Mutating a minibinder against archaeal ribonuclease P protein component 4

The surface that the binder covered on ribonuclease P protein component 4, an archaeal subunit of the enzyme that trims transfer RNA precursors, spanned β-strands, the loops beside them and parts of nearby helices. It presented a mixture of aliphatic, aromatic and charged side chains.

Target sequence: MADTEKKPKFKKRRSSRKPTDQIQIATERIDILFEQAEAAFHSGHSLSDRYVEIARKISMKYNVPISQKYKKRFCKHCKKYLVYGANARVRLDSKGKCILITCENCGKKMRYGYNKLTTAKE

The starting binder was a 69-residue miniprotein with three helices: SNHEEEEEKNRELLKELKRLKKKIKKLIKEGKLSKELKDLIKEIMDIAEKVKNVDVREFAVEIIFDLIQ

Co-folded model of the target and the binder:
């Protein structure tokens, strides 16, 4: 493939192009895309949804998991951007056993149990 | 000034969110998944819907996410 540069005038960072550098760059780009998705929401949901789509593609391409704080910002069914209170409603289940999130884009419901804070047995 | 007034409003909202978080944690620890918890969750969602400051909204949403597995 390409030879090593025997006398580089610019110290190429060829040897510094490690997977961790790619992961950091991909992570920064995902952060920016979710910021843009939030900022664009009131201008049109489709633009925010497009930013989520791109972020997910970057995550898959570079094998970088989307951080926990972003995973709940889009629907796990239709993958569209969620702004809680606007196109996603959060309620406690009628019996109080779980959190119910309704995506108003696709109408599907997502049920989540509490983390280690489940209801004490009586 | 305008931004001073908004920063103070955001500080008050963050203070209220911290108070609500403590109440929710206490209710859950006591195993009281009741109407009070529903009301507290709704109160947090009302704040998240109306606030424009990203840090305050993210804090409100984080409280909800901490409840979700």
């Amino acid at each position: 493939m390409a030879d090593t540069e025997k006398k580089p005038k610019f110290k190429k960072r060829r040897s510094s192009r490690k997977p961790t550098d790619q992961i950091q760059i991909a992570t920064e780009r995902i952060d920016i895309l979710f910021e843009q998705a939030e900022a664009a929401f009131h201008s049109g949901h489709s633009l925010s949804d497009r930013y989520v789509e791109i972020a997910r593609k970057i995550s898959m391409k570079y094998n970088v998991p989307i951080s926990q704080k972003y995973k709940k910002r889009f629907c796990k069914h239709c993958k569209k951007y969620l702004v809680y209170g606007a196109n996603a409603r959060v309620r406690l289940d009628s019996k109080g056993k779980c959190i119910l999130i309704t995506c108003e884009n696709c109408g599907k419901k997502m049920r989540y149990g509490y983390n280690k804070l489940t209801t004490a047995k009586e | 000034s305008n931004h001073e007034e908004e920063e103070e409003k955001n500080r008050e909202l963050l203070k209220e969110l911290k108070r609500l978080k403590k109440k929710i944690k206490k209710l859950i620890k006591e195993g009281k998944l009741s109407k009070e918890l529903k009301d507290l969750i709704k109160e947090i969602m009302d704040i998240a819907e109306k606030v424009k400051n990203v840090d305050v909204r993210e804090f409100a949403v984080e409280i909800i996410f901490d409840l979700i597995q």

All structures and binding outcomes described here came from computation, and none was measured. Each design was made by mutating the working design, meaning the best one found up to that point, and was compared with it.

1. L to M at position 67, in the binder's third helix, left predicted binding essentially unchanged. Methionine is about as large and hydrophobic as leucine, though more flexible. The model could not place the binder reliably on the target with either residue, so there were no contacts to compare. The starting sequence remained the working design.

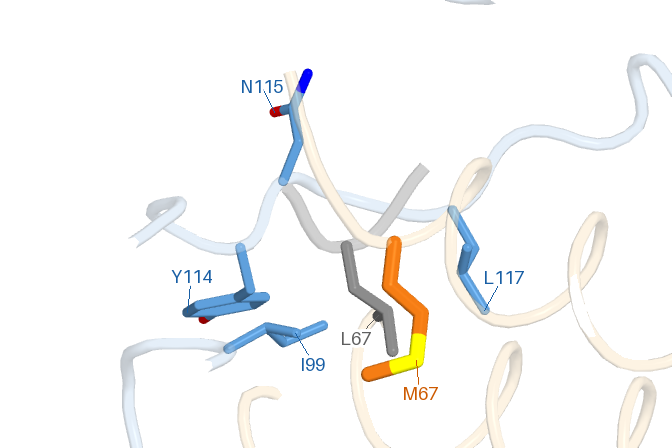
L to M at position 67, with the old side chain in gray, the new one in orange and target residues I99, Y114, N115 and L117 in blue. Dashes in these pictures mark polar contacts in a single prediction; the text goes by what most predictions agree on, which may be fewer bonds.

2. With L to V at position 37, in the second helix, the design ranked worse. Valine is shorter than leucine and less favorable in a helix, and either property may have mattered. The binder's placement was uncertain before and after, so contacts could not explain the result. The mutation was dropped.

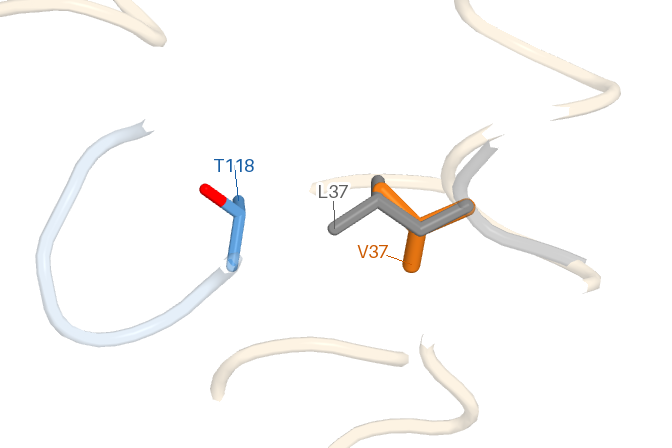
L to V at position 37, with the old binder laid onto the new pose and target T118 drawn.

3. The predicted effect of I to W at position 68, in the binder's C-terminal tail, was negative. A large, flat ring system replaced a compact branched side chain, and the model still found no convincing way to dock the binder. Extra hydrophobic area alone did not help here, and isoleucine stayed.

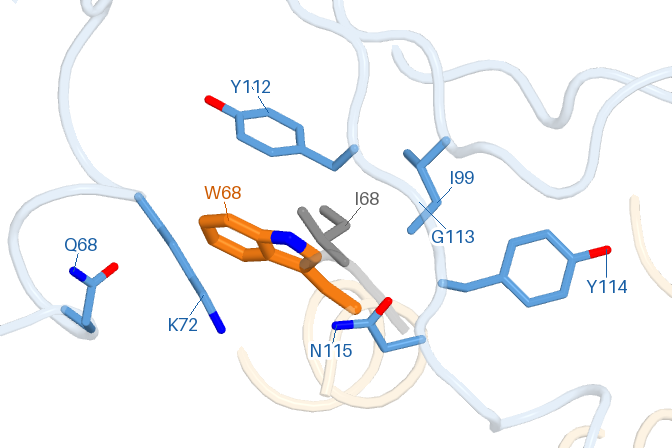
I to W at position 68, shown with target residues including K72, I99, Y112 and Y114.

4. L to K at position 67 made the design less likely to bind, by the model. Neither version had a trustworthy bound structure. Since methionine had been tolerated at this position and charged lysine was not, a preference for a nonpolar side chain was a reasonable inference. Leucine was retained.

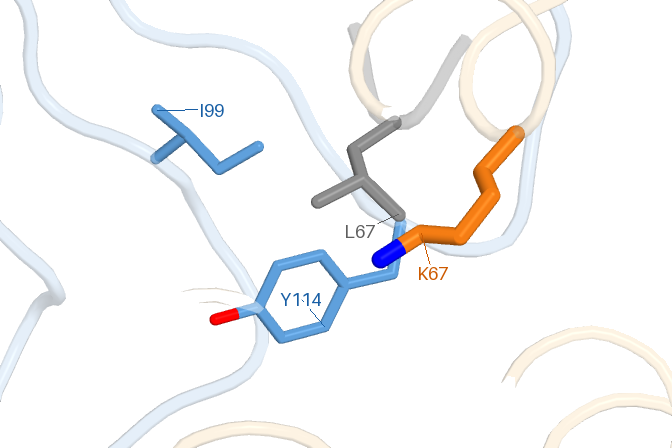
L to K at position 67, shown with target I99 and Y114.

5. Changing Q to R at position 69, the binder's last residue, gave a design that ranked about the same. The glutamine version had no dependable placement, whereas the arginine lay against target N115, in a loop. That contact brought no clear predicted advantage, and the starting sequence was still the working design.

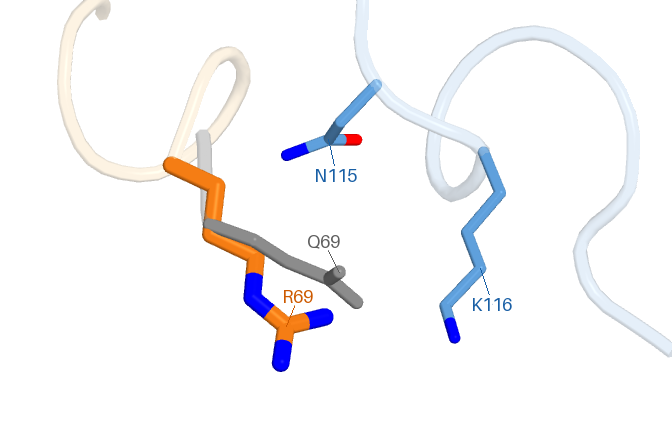
Q to R at position 69, with the old binder laid onto the new pose and target N115 and K116 drawn.

6. V to N at position 61, in the third helix, was expected to enhance affinity greatly. With valine, the binder had lacked a well-defined site. Asparagine rested against target Y84 and formed a hydrogen bond to its backbone. Loops often leave backbone polar groups available, and a short amide can pair with them as valine cannot, which probably helped fix the helix in place. This became the working design.

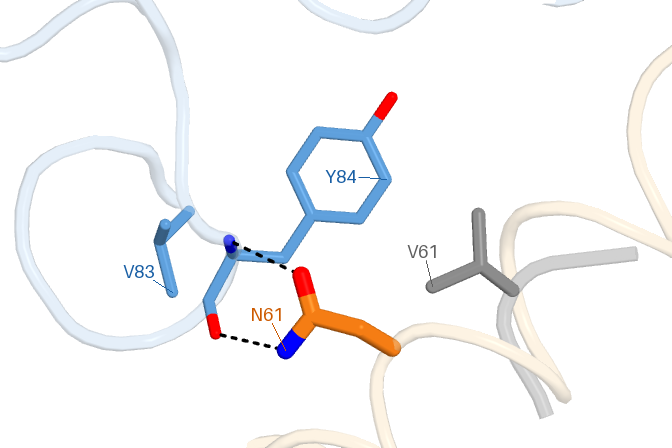
V to N at position 61, shown with target V83 and Y84.

7. I to F at position 64 and F to P at position 65, made together in the third helix, sharply reduced predicted binding. Binder I64 had sat against target Y84 and V90, and binder F65 against target K72 and R73. Afterward, the binder could no longer be placed with confidence. Proline may have disrupted the helix, or phenylalanine may have crowded the space that isoleucine filled, but the two effects could not be separated. Both mutations were discarded.

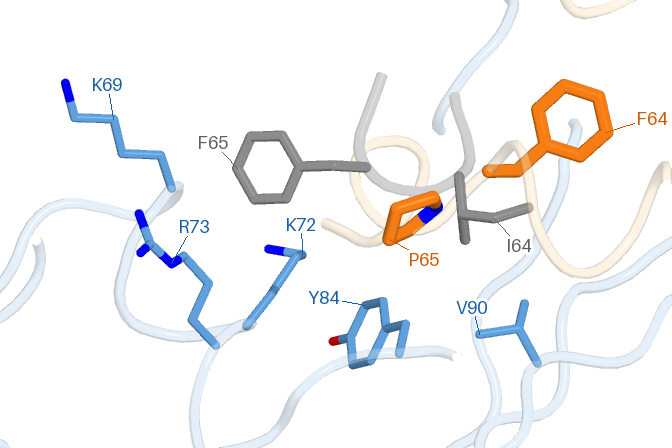
I to F at position 64 and F to P at position 65, shown with target K69, K72, R73, Y84 and V90.

8. The design carrying N to I at position 61 ranked far worse. Isoleucine still touched target Y84 but could not make the hydrogen bond to its backbone. Other contacts went too: binder R57 left target V83, binder I64 left target Y84, and the backbone of binder I68 lost its hydrogen bond to target K72. This suggested that asparagine positioned a whole stretch of the binder, and it was kept.

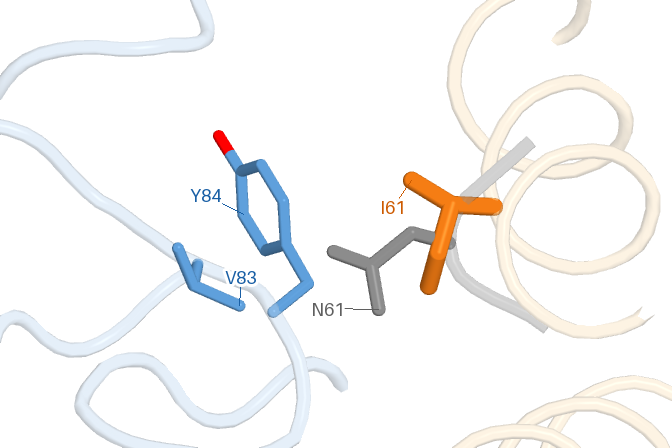
N to I at position 61, shown with target V83 and Y84.

9. I to V at position 28, in the first helix, combined with F to Q at position 65, had a roughly neutral predicted effect. Isoleucine had leaned on target Y114, whereas valine only grazed Y114, N115 and T118. Glutamine kept phenylalanine's contact with target K72, exchanged R73 for Y84 and made a backbone hydrogen bond to K72. Binder Q69 lost its packing against target G113 and Y114. Gains and losses may have cancelled, and neither mutation was carried forward.

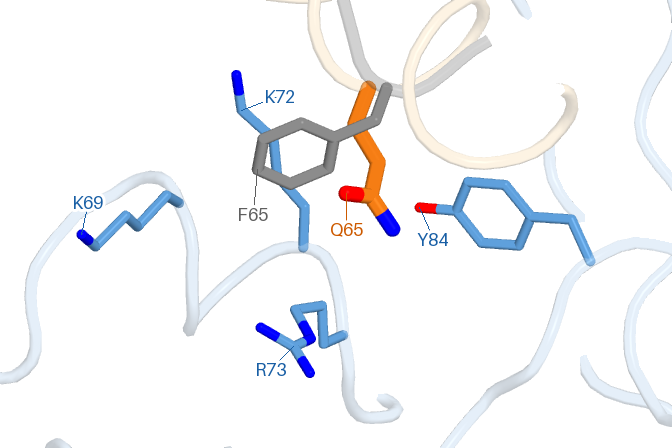
F to Q at position 65, shown with target K69, K72, R73 and Y84.

10. E to D at position 49, in the second helix, was expected to reduce affinity substantially. Glutamate had reached the target loop at G85, but aspartate, one methylene shorter, scarcely met it. A new contact between binder I68 and target Y84 did not compensate. Because the charge was the same, the likely causes were lost reach or aspartate's lower helix propensity. The working design kept glutamate.

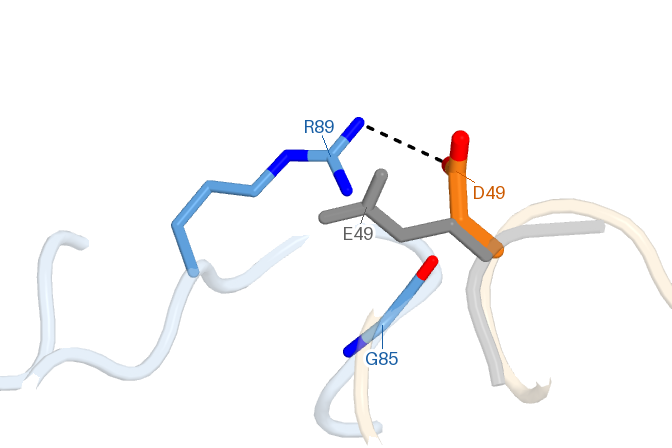
E to D at position 49, shown with target G85 and R89.

11. Pairing E to N at position 58 with N to A at position 61, both in the third helix, made binding much less likely, by the model. Glutamate had been close to the like charge of target E38, and the neutral asparagine only brushed target E38 and R73. Alanine stayed against target Y84 without the hydrogen bond. In the tail, binder I68 lost its backbone bond to target K72, and binder Q69 left target Y114. The resemblance to design 8 pointed toward position 61, although position 58 may have contributed. The pair was rejected.

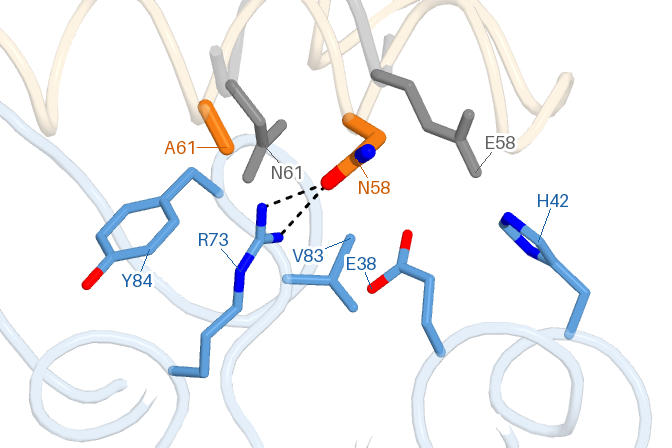
E to N at position 58 and N to A at position 61, shown with target E38, H42, R73, V83 and Y84.

12. For M to S at position 45, in the second helix, the predicted effect was strongly negative. Methionine had spanned target Y84 and V90. Serine kept the V90 contact and formed hydrogen bonds to the V90 backbone and to target R91, but it no longer reached Y84. Binder Q69 also lost contact with target Y114 and N115. The new bonds, which compete with bonds to water, apparently could not replace a long hydrophobic side chain, so methionine stayed.

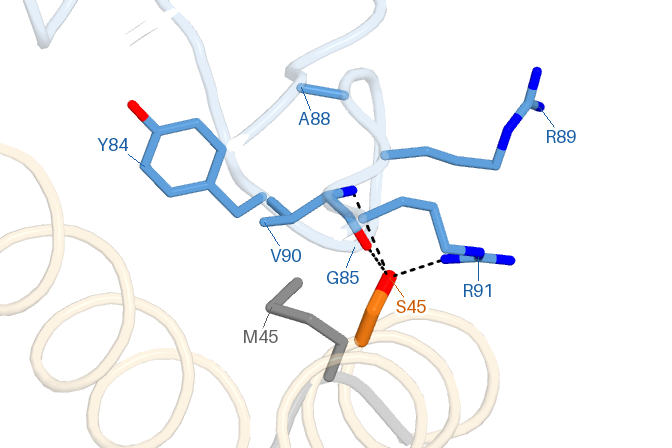
M to S at position 45, shown with target residues including Y84, V90 and R91.

13. K to E at position 29, in the first helix, together with M to A at position 45, ranked far worse. Lysine had only skimmed target T119 and E122, and glutamate made no lasting contact. Alanine, like serine before it, touched target V90 but missed Y84, while binder D66 gained a backbone hydrogen bond to target N115. Shortening residue 45 was again a plausible cause, though the charge reversal was not tested alone. Neither mutation was kept.

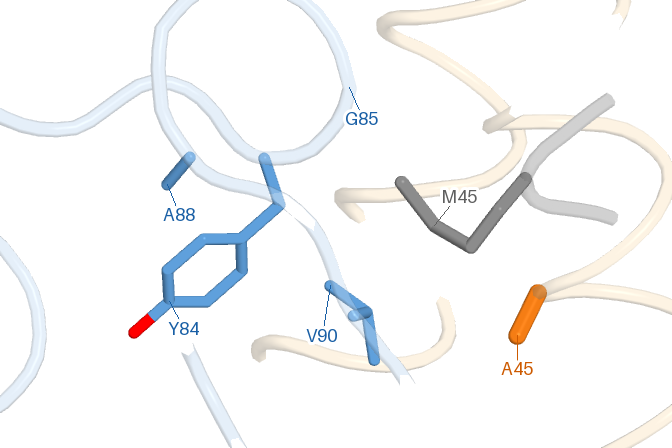
M to A at position 45, shown with target Y84, G85, A88 and V90.

14. With R to I at position 57 and F to T at position 65, both in the third helix, predicted binding was improved. Arginine had contacted target V83, whereas isoleucine settled against target H42. Threonine preserved phenylalanine's contacts with target K72 and R73, added Y84 and made a backbone hydrogen bond to K72. Binder E58 gained packing against target E38 and H42, as did binder N61 against target R73. The smaller side chains may have let the helix sit closer, but neither could be credited alone. Both entered the working design.

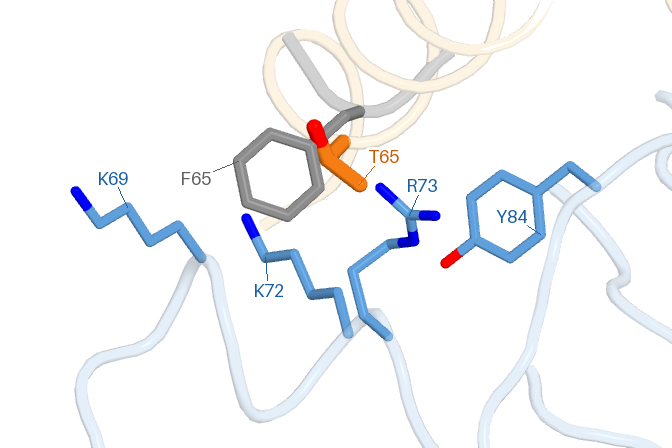
F to T at position 65, shown with target K69, K72, R73 and Y84.

15. S to Y at position 34, in a binder loop, plus E to T at position 58, was expected to reduce affinity. Serine had hardly reached target L92, while tyrosine lay against both L92 and G96. Glutamate 58, although near the negative target E38, had packed against E38 and H42, hydrogen-bonded to H42 and formed a salt bridge with target R73. Threonine kept only a faint contact with E38, and binder T65 lost its packing against target K72. These losses probably outweighed anything tyrosine added, and the working design stood.

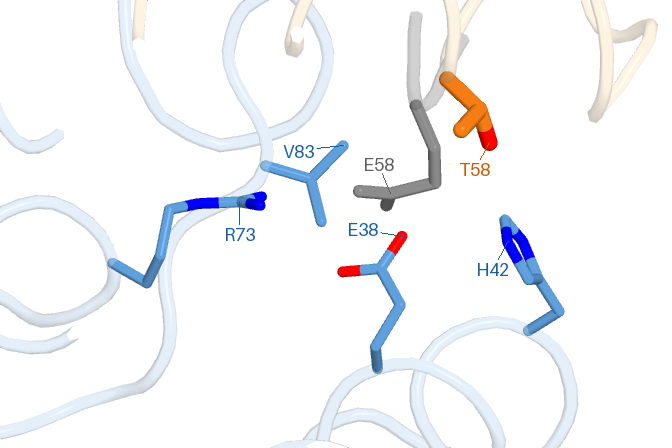
E to T at position 58, shown with target E38, H42, R73 and V83.

16. After N to G at position 61, predicted binding was greatly reduced. Asparagine had nestled among target R73, V83 and Y84 while bonding to the Y84 backbone, whereas glycine made only marginal contact with Y84. Binder E58 lost its salt bridge to target R73, and binder Q69 its packing against target G113. Glycine may also have loosened the helix, but the missing amide was what it shared with valine, isoleucine and alanine. Asparagine was retained.

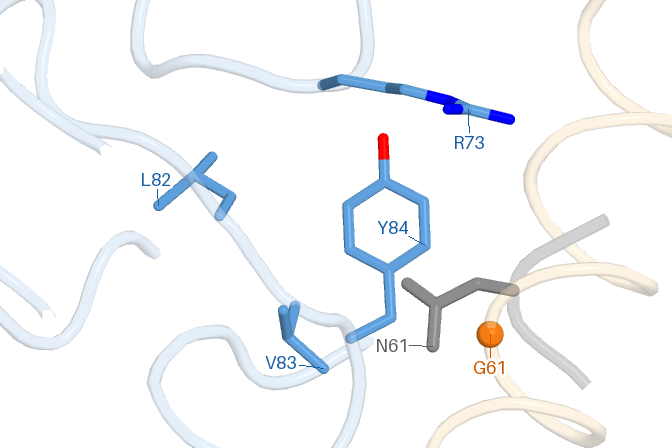
N to G at position 61, shown with target R73, L82, V83 and Y84.

The best design overall was design 14, which carried R to I at position 57, V to N at position 61 and F to T at position 65. It ranked far better than the start, and its interface was predicted with confidence.

Final sequence: SNHEEEEEKNRELLKELKRLKKKIKKLIKEGKLSKELKDLIKEIMDIAEKVKNVDVIEFANEIITDLIQ

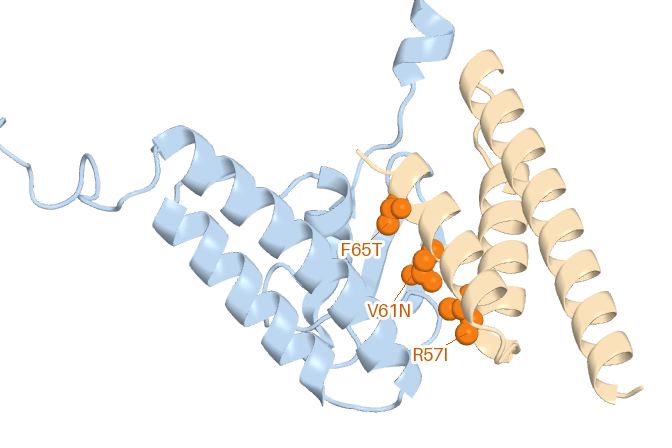
The whole final complex, with the target in pale blue, the binder in pale orange and the side chains that differ from the start as orange spheres.

Above all, the predictions favored asparagine at binder position 61, where its amide could bond to the backbone of target Y84. Beside it, they favored a long hydrophobic side chain at position 45, which joined binder I64 in covering target Y84 and V90. In the final model, nonpolar contact continued through binder L37, I41, L67 and I68, which between them met target V90, L92, I99, Y112 and Y114. The tail added backbone hydrogen bonds to target K72 and G113.

Glutamate was favored at binder position 49 and, less certainly, at 58, and in the final model these formed salt bridges with target R89 and R73, respectively. Isoleucine at 57 and threonine at 65 were favored as a pair. The predictions argued against nonpolar residues or glycine at 61, shorter side chains at 37, 45 or 49, lysine at 67, tryptophan at 68, and phenylalanine at 64 combined with proline at 65.